Interviewer: The target is a head-tail connector protein from Faecalibacillus: MLVTLEEAKAYVKYEVTDEDMNDPEIAEDIKNLLRFLDASLKYLKNATGKEFVSNPIAKQYVLICVKELFDDFKGQTKKDPLSTKNLLLEQLKYDNDL

The starting design is a 91-residue minibinder: QQEVLSEVSSIAWEAAQASARSARESGSRYDPSFDELYGSAFREVRDVLEAAGVTVTEAQEEEFYELFLEAREDEYVGPPVRRWARKLLAA

This is the structural model for those sequences.
């Protein structure tokens, strides 16, 4: 799997313990983070026609997408310039290292 | 209890993000609005907890201050603040 939920949690800086999952509001946040991760993976697959598995550039692209979605969901909308994401995606369309 | 946890974490989160934004806009590691933003946030948090029957001790205030400082550097400290508040409500 290209990006794990734990990697996504670390990237967005959403620190959680096992006991925190008993808090329904934290559990709901993690459920939404997983949904954003799944959507980002699907978007990359659809945009490139490829199912990446371990490519570091693909991993970084997905993490950026997840953080943008999660930050927007949490009401924190300071975003990186769009050009970085577009450059990675364009490169990945021609990258055959899955 | 969930309403209290949500309100406390929301107050802390919004104020810490406002402080971080203020520091970034000033171009300085020092936030010129820090004392006002922190003070207002802690007073609101204390008021919410007191309405729920909890008195905040000096030691607990110091713990919140440290979480607030960390929130300025870490974008999502909701879980730590909720843990802090949950501990107070359980005491």
């Amino acid at each position: 799997m290209l990006v794990t939920l734990e990697e996504a949690k670390a990237y967005v800086k959403y620190e959680v313990t096992d006991e925190d999952m008993n808090d329904p509001e934290i559990a709901e946040d993690i459920k939404n983070l997983l949904r954003f991760l799944d959507a980002s993976l699907k978007y990359l697959k659809n945009a490139t026609g490829k199912e990446f598995v371990s490519n570091p550039i693909a991993k970084q692209y997905v993490l950026i997408c997840v953080k943008e979605l999660f930050d927007d969901f949490k009401g924190q909308t300071k975003k990186d310039p769009l050009s970085t994401k577009n450059l990675l995606l364009e490169q990945l369309k021609y990258d055959n290292d899955l | 209890q969930q309403e209290v946890l949500s309100e406390v974490s929301s107050i802390a989160w919004e104020a810490a993000q406002a402080s971080a934004r203020s520091a970034r806009e000033s171009g300085s590691r020092y936030d010129p609005s820090f004392d006002e933003l922190y003070g207002s946030a802690f007073r609101e948090v204390r008021d919410v907890l007191e309405a729920a029957g909890v008195t905040v001790t000096e030691a607990q205030e110091e713990e919140f201050y440290e979480l607030f400082l960390e929130a300025r550097e870490d974008e999502y400290v909701g879980p730590p603040v909720r843990r802090w508040a949950r501990k107070l409500l359980a005491a």

Where do they meet?

Designer: All structures and binding effects described here are computed, not measured. The binder's fourth helix faces an acidic stretch of the target, where binder R82 forms salt bridges with D23 and E25, and binder R83 and R86 with D20. Binder P79 and Y76 both rest against target Y14. In the binder's first helix, Q2 lies against target P24, S6 hydrogen-bonds to target E25, and W13 and Q17 meet target Q76.

Interviewer: What does Y76→H do, in the binder loop before the fourth helix?

Designer: Computed binding stays about the same. Tyrosine lies against target Y14, F70 and K74 and hydrogen-bonds to D71. Histidine preserves all of that and also touches target Q76, so one polar ring can apparently stand in for another. The design keeps tyrosine.

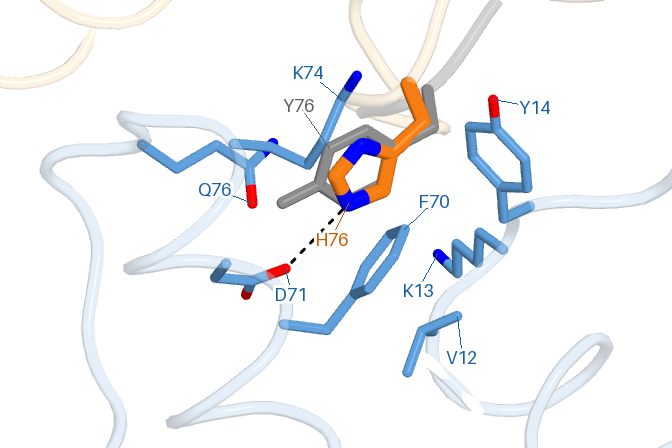
Y76→H near target Y14, F70, D71 and K74, with the old side chain gray, the new one orange and target residues blue. Here and below, any dashes link polar atoms that lie close in one sampled model; a bond that most other predictions lack is treated as absent in the text.

Interviewer: And R83→H, in the fourth helix?

Designer: It is predicted to impair binding. Arginine pairs with target D20, whereas the variant cannot be placed reliably on the target. Histidine is shorter and mostly uncharged, so it probably cannot sustain that salt bridge.

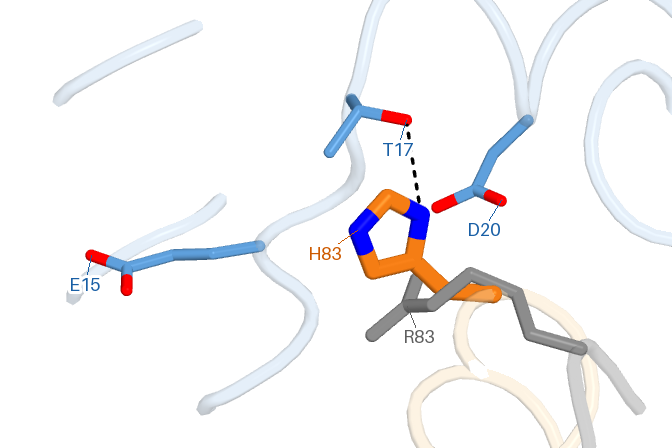
R83→H with target E15, T17 and D20.

Interviewer: Back in the loop, what about Y76→I?

Designer: Computed binding goes down. The modelled complex is too uncertain to show new contacts, but branched isoleucine has neither a flat ring to lay against target Y14 and F70 nor a polar group for D71.

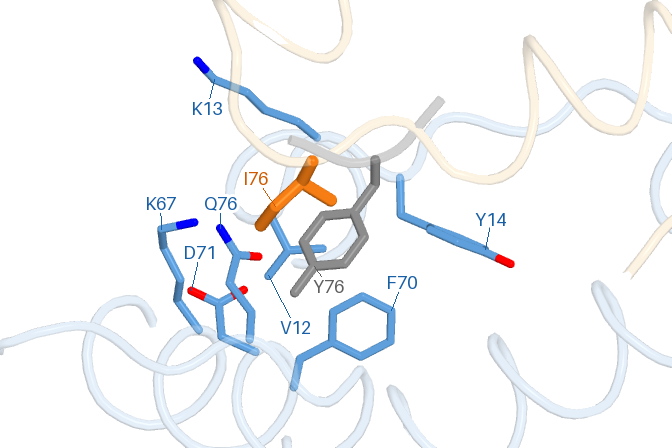
Y76→I with target Y14, F70 and D71.

Interviewer: How does P79→K fare, early in the fourth helix?

Designer: This variant is expected to be a weaker binder. Proline nestles against target Y14 and I26, and with lysine no dependable arrangement emerges. A long, charged side chain may suit that nonpolar patch poorly.

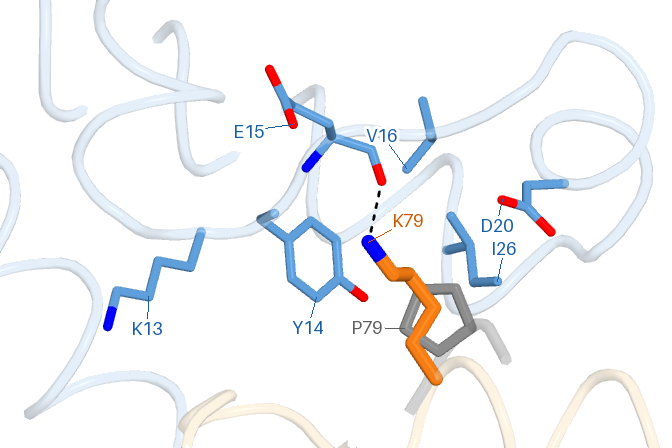
P79→K with target Y14, V16 and I26.

Interviewer: What about E44→R + P79→Q?

Designer: The pair is computed to be unfavorable. Binder E44, in the second helix, has no lasting target contact, and the variant's placement is unclear. Losing proline's fit against target Y14 and I26 would agree with the lysine result, but neither replacement is tested alone.

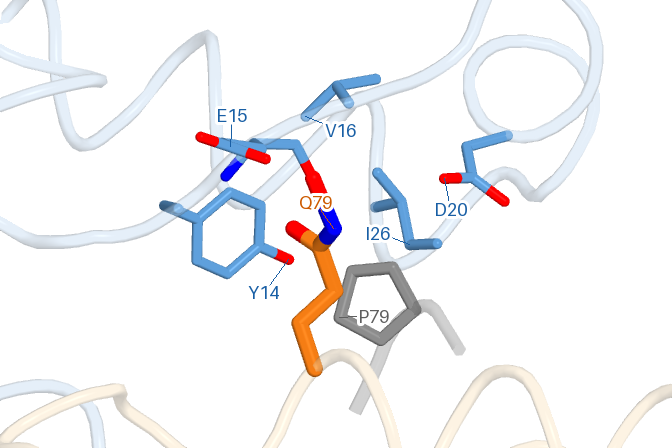
P79→Q with target Y14, V16 and I26.

Interviewer: In the first helix, what happens with L5→P?

Designer: Predicted binding is essentially unchanged, so leucine stays. It only grazes target D23, and proline finds no stable partner. Binder Q2 also loses its contact with target P24, and binder S6 its hydrogen bond to target E25, perhaps because proline disturbs the helix. The contacts don't explain why those losses cost so little.

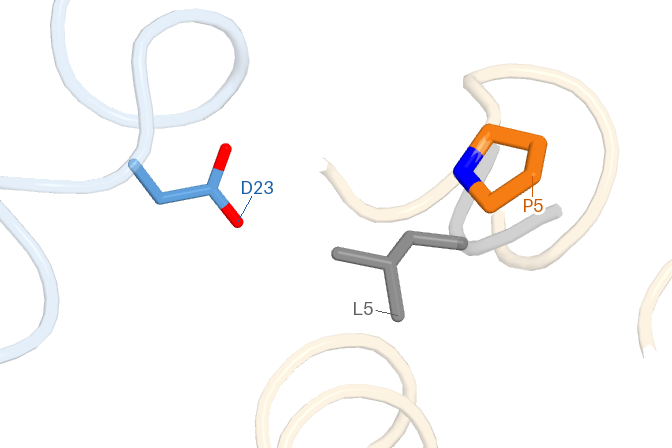
L5→P with target D23.

Interviewer: And R82→Q, in the fourth helix?

Designer: That is predicted to diminish binding. Arginine lies along target D23, E25 and I26 and forms salt bridges with both acids. Where glutamine would sit is unresolved, but a neutral amide cannot reproduce that charge pairing.

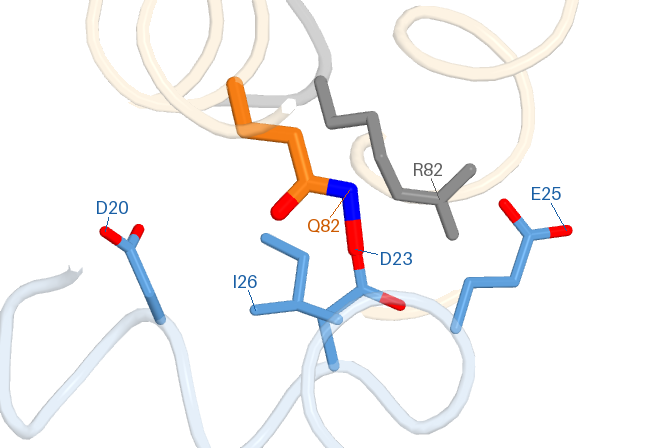
R82→Q with target D23, E25 and I26.

Interviewer: What comes of E73→D + R83→Y?

Designer: Computed binding goes down, and the complex has no trustworthy geometry. Beforehand, binder E73 in the third helix just brushes target K13, while R83 pairs with target D20. Losing the positive charge is a plausible cause, as with histidine, though the two replacements cannot be separated here.

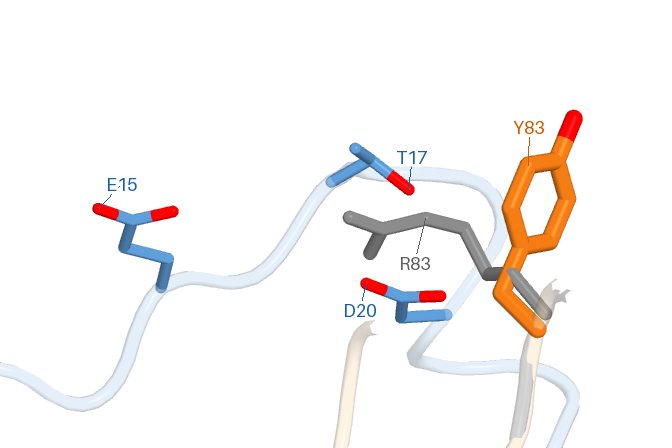
R83→Y, laid onto the earlier design's pose, with target E15, T17 and D20.

Interviewer: What does S6→Y do in the first helix?

Designer: It is predicted to impair binding. Serine hydrogen-bonds to target E25, and the tyrosine variant has no well-defined docking position. Since that bond disappears at little cost with L5→P, tyrosine's bulk may be the greater problem.

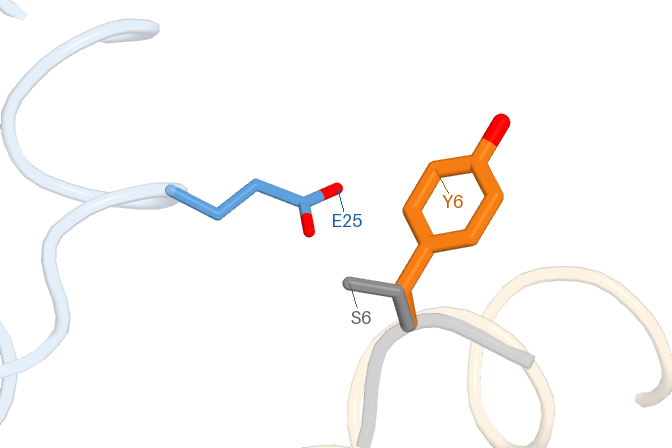
S6→Y with target E25.

Interviewer: And E75→Y, in the loop?

Designer: Computed binding goes up. Glutamate has no consistent partner, but tyrosine rests against target K13 and E15, and binder E73 gains a backbone hydrogen bond to K13. The ring probably covers the nonpolar stems of those target side chains while removing a negative charge near E15. This becomes the best design so far, and the next variant builds on it.

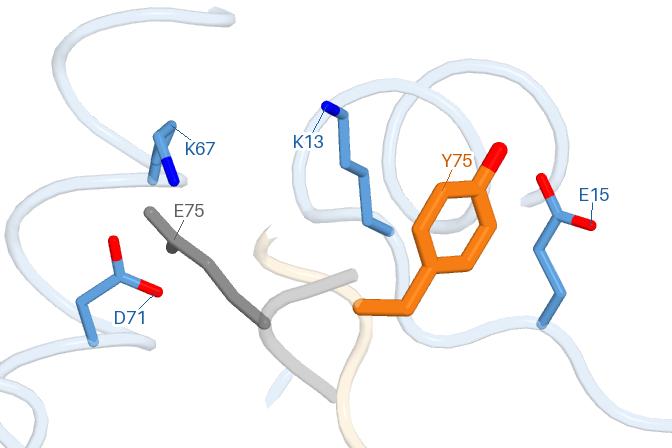
E75→Y with target K13 and E15.

Interviewer: How about R82→G?

Designer: This variant is expected to be a far weaker binder, and it cannot be positioned with any certainty. Glycine leaves nothing to pair with target D23 and E25 or to cover I26, and it may loosen the helix as well. That could explain a larger setback than with glutamine.

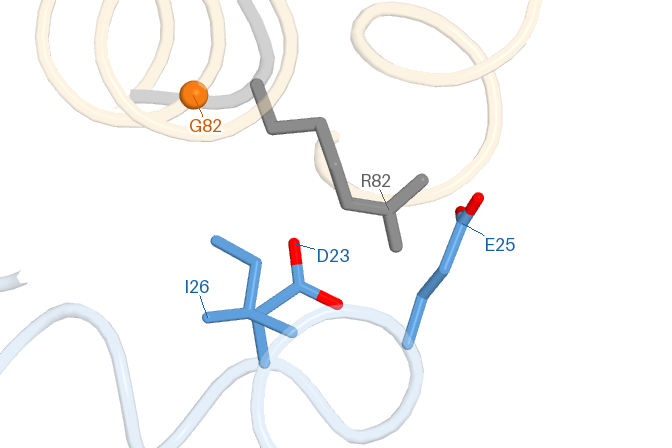
R82→G with target D23, E25 and I26.

Interviewer: What about Y75→D?

Designer: It is computed to be unfavorable. Tyrosine's contact with target K13 and E15 shrinks to a glancing touch on K13. Like the original glutamate, aspartate makes little of the nearby lysine, which suggests that a broad surface matters more here than an opposite charge.

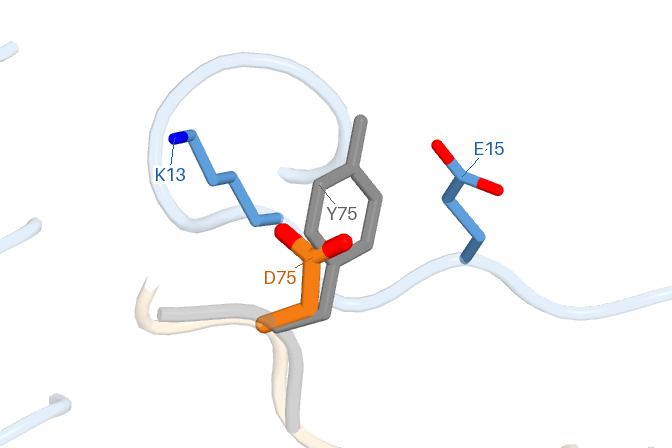
Y75→D with target K13 and E15.

Interviewer: Next door, what does Y76→F do?

Designer: It is predicted to diminish binding. Phenylalanine still meets target Y14, F70 and K74 and adds V12, but it loses the hydrogen bonds to target D71 and Q76, the packing against Q76 and the backbone pairing with K13. Together with the histidine and isoleucine variants, this points to a need for a ring that can also donate a hydrogen bond.

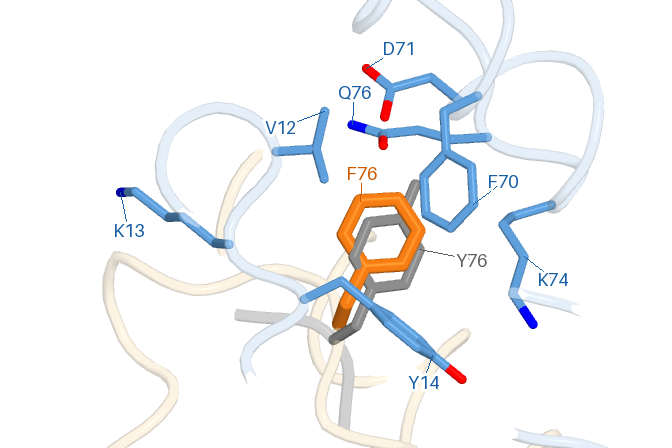
Y76→F with target V12, Y14, F70, D71 and K74.

Interviewer: And A20→I + E73→D, in the first and third helices?

Designer: Together they are predicted to improve binding. Alanine makes no sustained contact, while the larger isoleucine reaches target T77 and K79. Aspartate keeps the backbone hydrogen bond to target K13. Binder W13 gains contact with target G75, and binder Q17 gains hydrogen bonds to target Q76 and the T77 backbone, although binder R82 loses its packing against target D23. Fuller coverage of the target loop around T77 may explain the gain, but neither replacement can take the credit alone. Both carry forward.

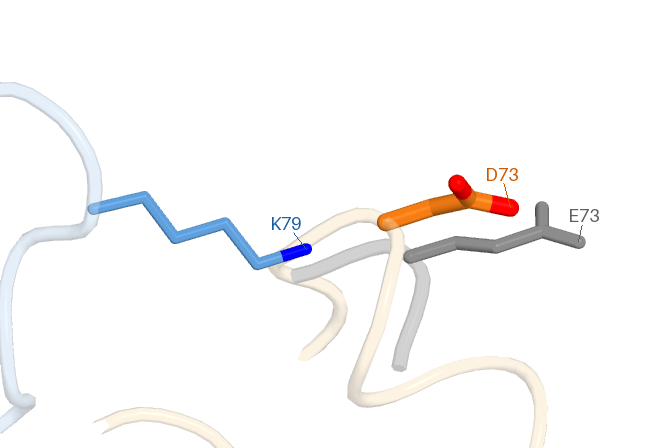
E73→D with target K79.

Interviewer: What happens with D74→G, in the binder loop?

Designer: It is predicted to boost binding, and it joins the best design so far. Aspartate leans on target K79, whereas glycine only skims target V12, K13 and Q76. Those contacts don't account for the gain. Glycine might let the loop adopt a shape that seats the neighboring tyrosines better.

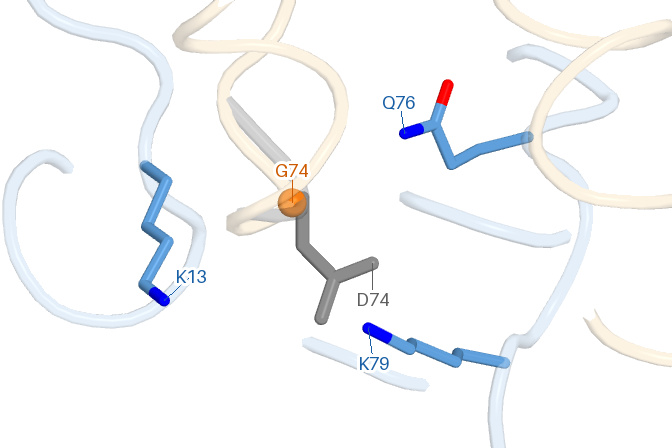
D74→G with target K13, Q76 and K79.

Interviewer: And E62→R, in the third helix?

Designer: Computed binding hardly moves, so glutamate stays. Neither side chain holds a contact with the target, which probably explains why reversing the charge matters little. Binder I20 loses touch with target K79 at no evident cost.

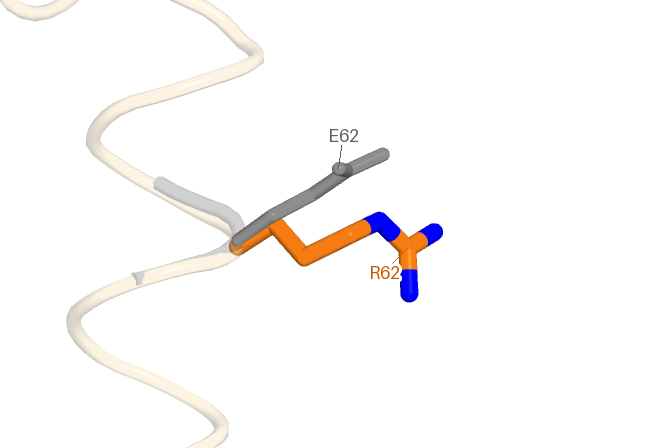
E62→R, with no target residue close enough to be drawn.

Interviewer: Which design comes out best overall?

Designer: The one carrying A20→I + E73→D + D74→G + E75→Y. It is expected to be a far stronger binder than the starting design, and its interface is modelled with confidence. Its sequence is: QQEVLSEVSSIAWEAAQASIRSARESGSRYDPSFDELYGSAFREVRDVLEAAGVTVTEAQEEEFYELFLEARDGYYVGPPVRRWARKLLAA

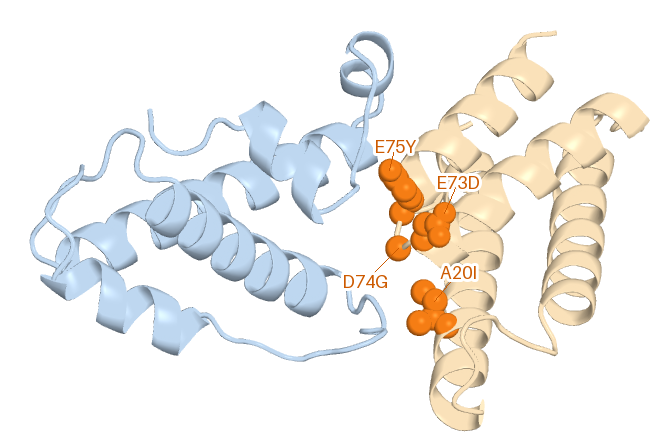
The whole final complex, with the target pale blue, the binder pale orange and the side chains that differ from the start as orange spheres.

Interviewer: So what does this target want from a binder?

Designer: The predictions favor long, positive side chains facing target D20, D23 and E25. Arginine beats every alternative tried at binder positions 82 and 83, and R86 adds salt bridges, though it is never varied. Beside target Y14, they favor compact proline at binder position 79 and, at 76, a ring that hydrogen-bonds to target D71, either tyrosine or histidine.

They also favor tyrosine at binder position 75, across target K13 and E15, with glycine at 74. Along the binder's first helix, W13, Q17 and I20 cover the target stretch from K74 to K79, though the evidence for I20 comes only in combination with binder D73.

What they disfavor is removing the positive charge at binder positions 82 or 83, a long polar side chain at 79, a purely nonpolar one at 76, an acid at 75, or a bulky ring at 6.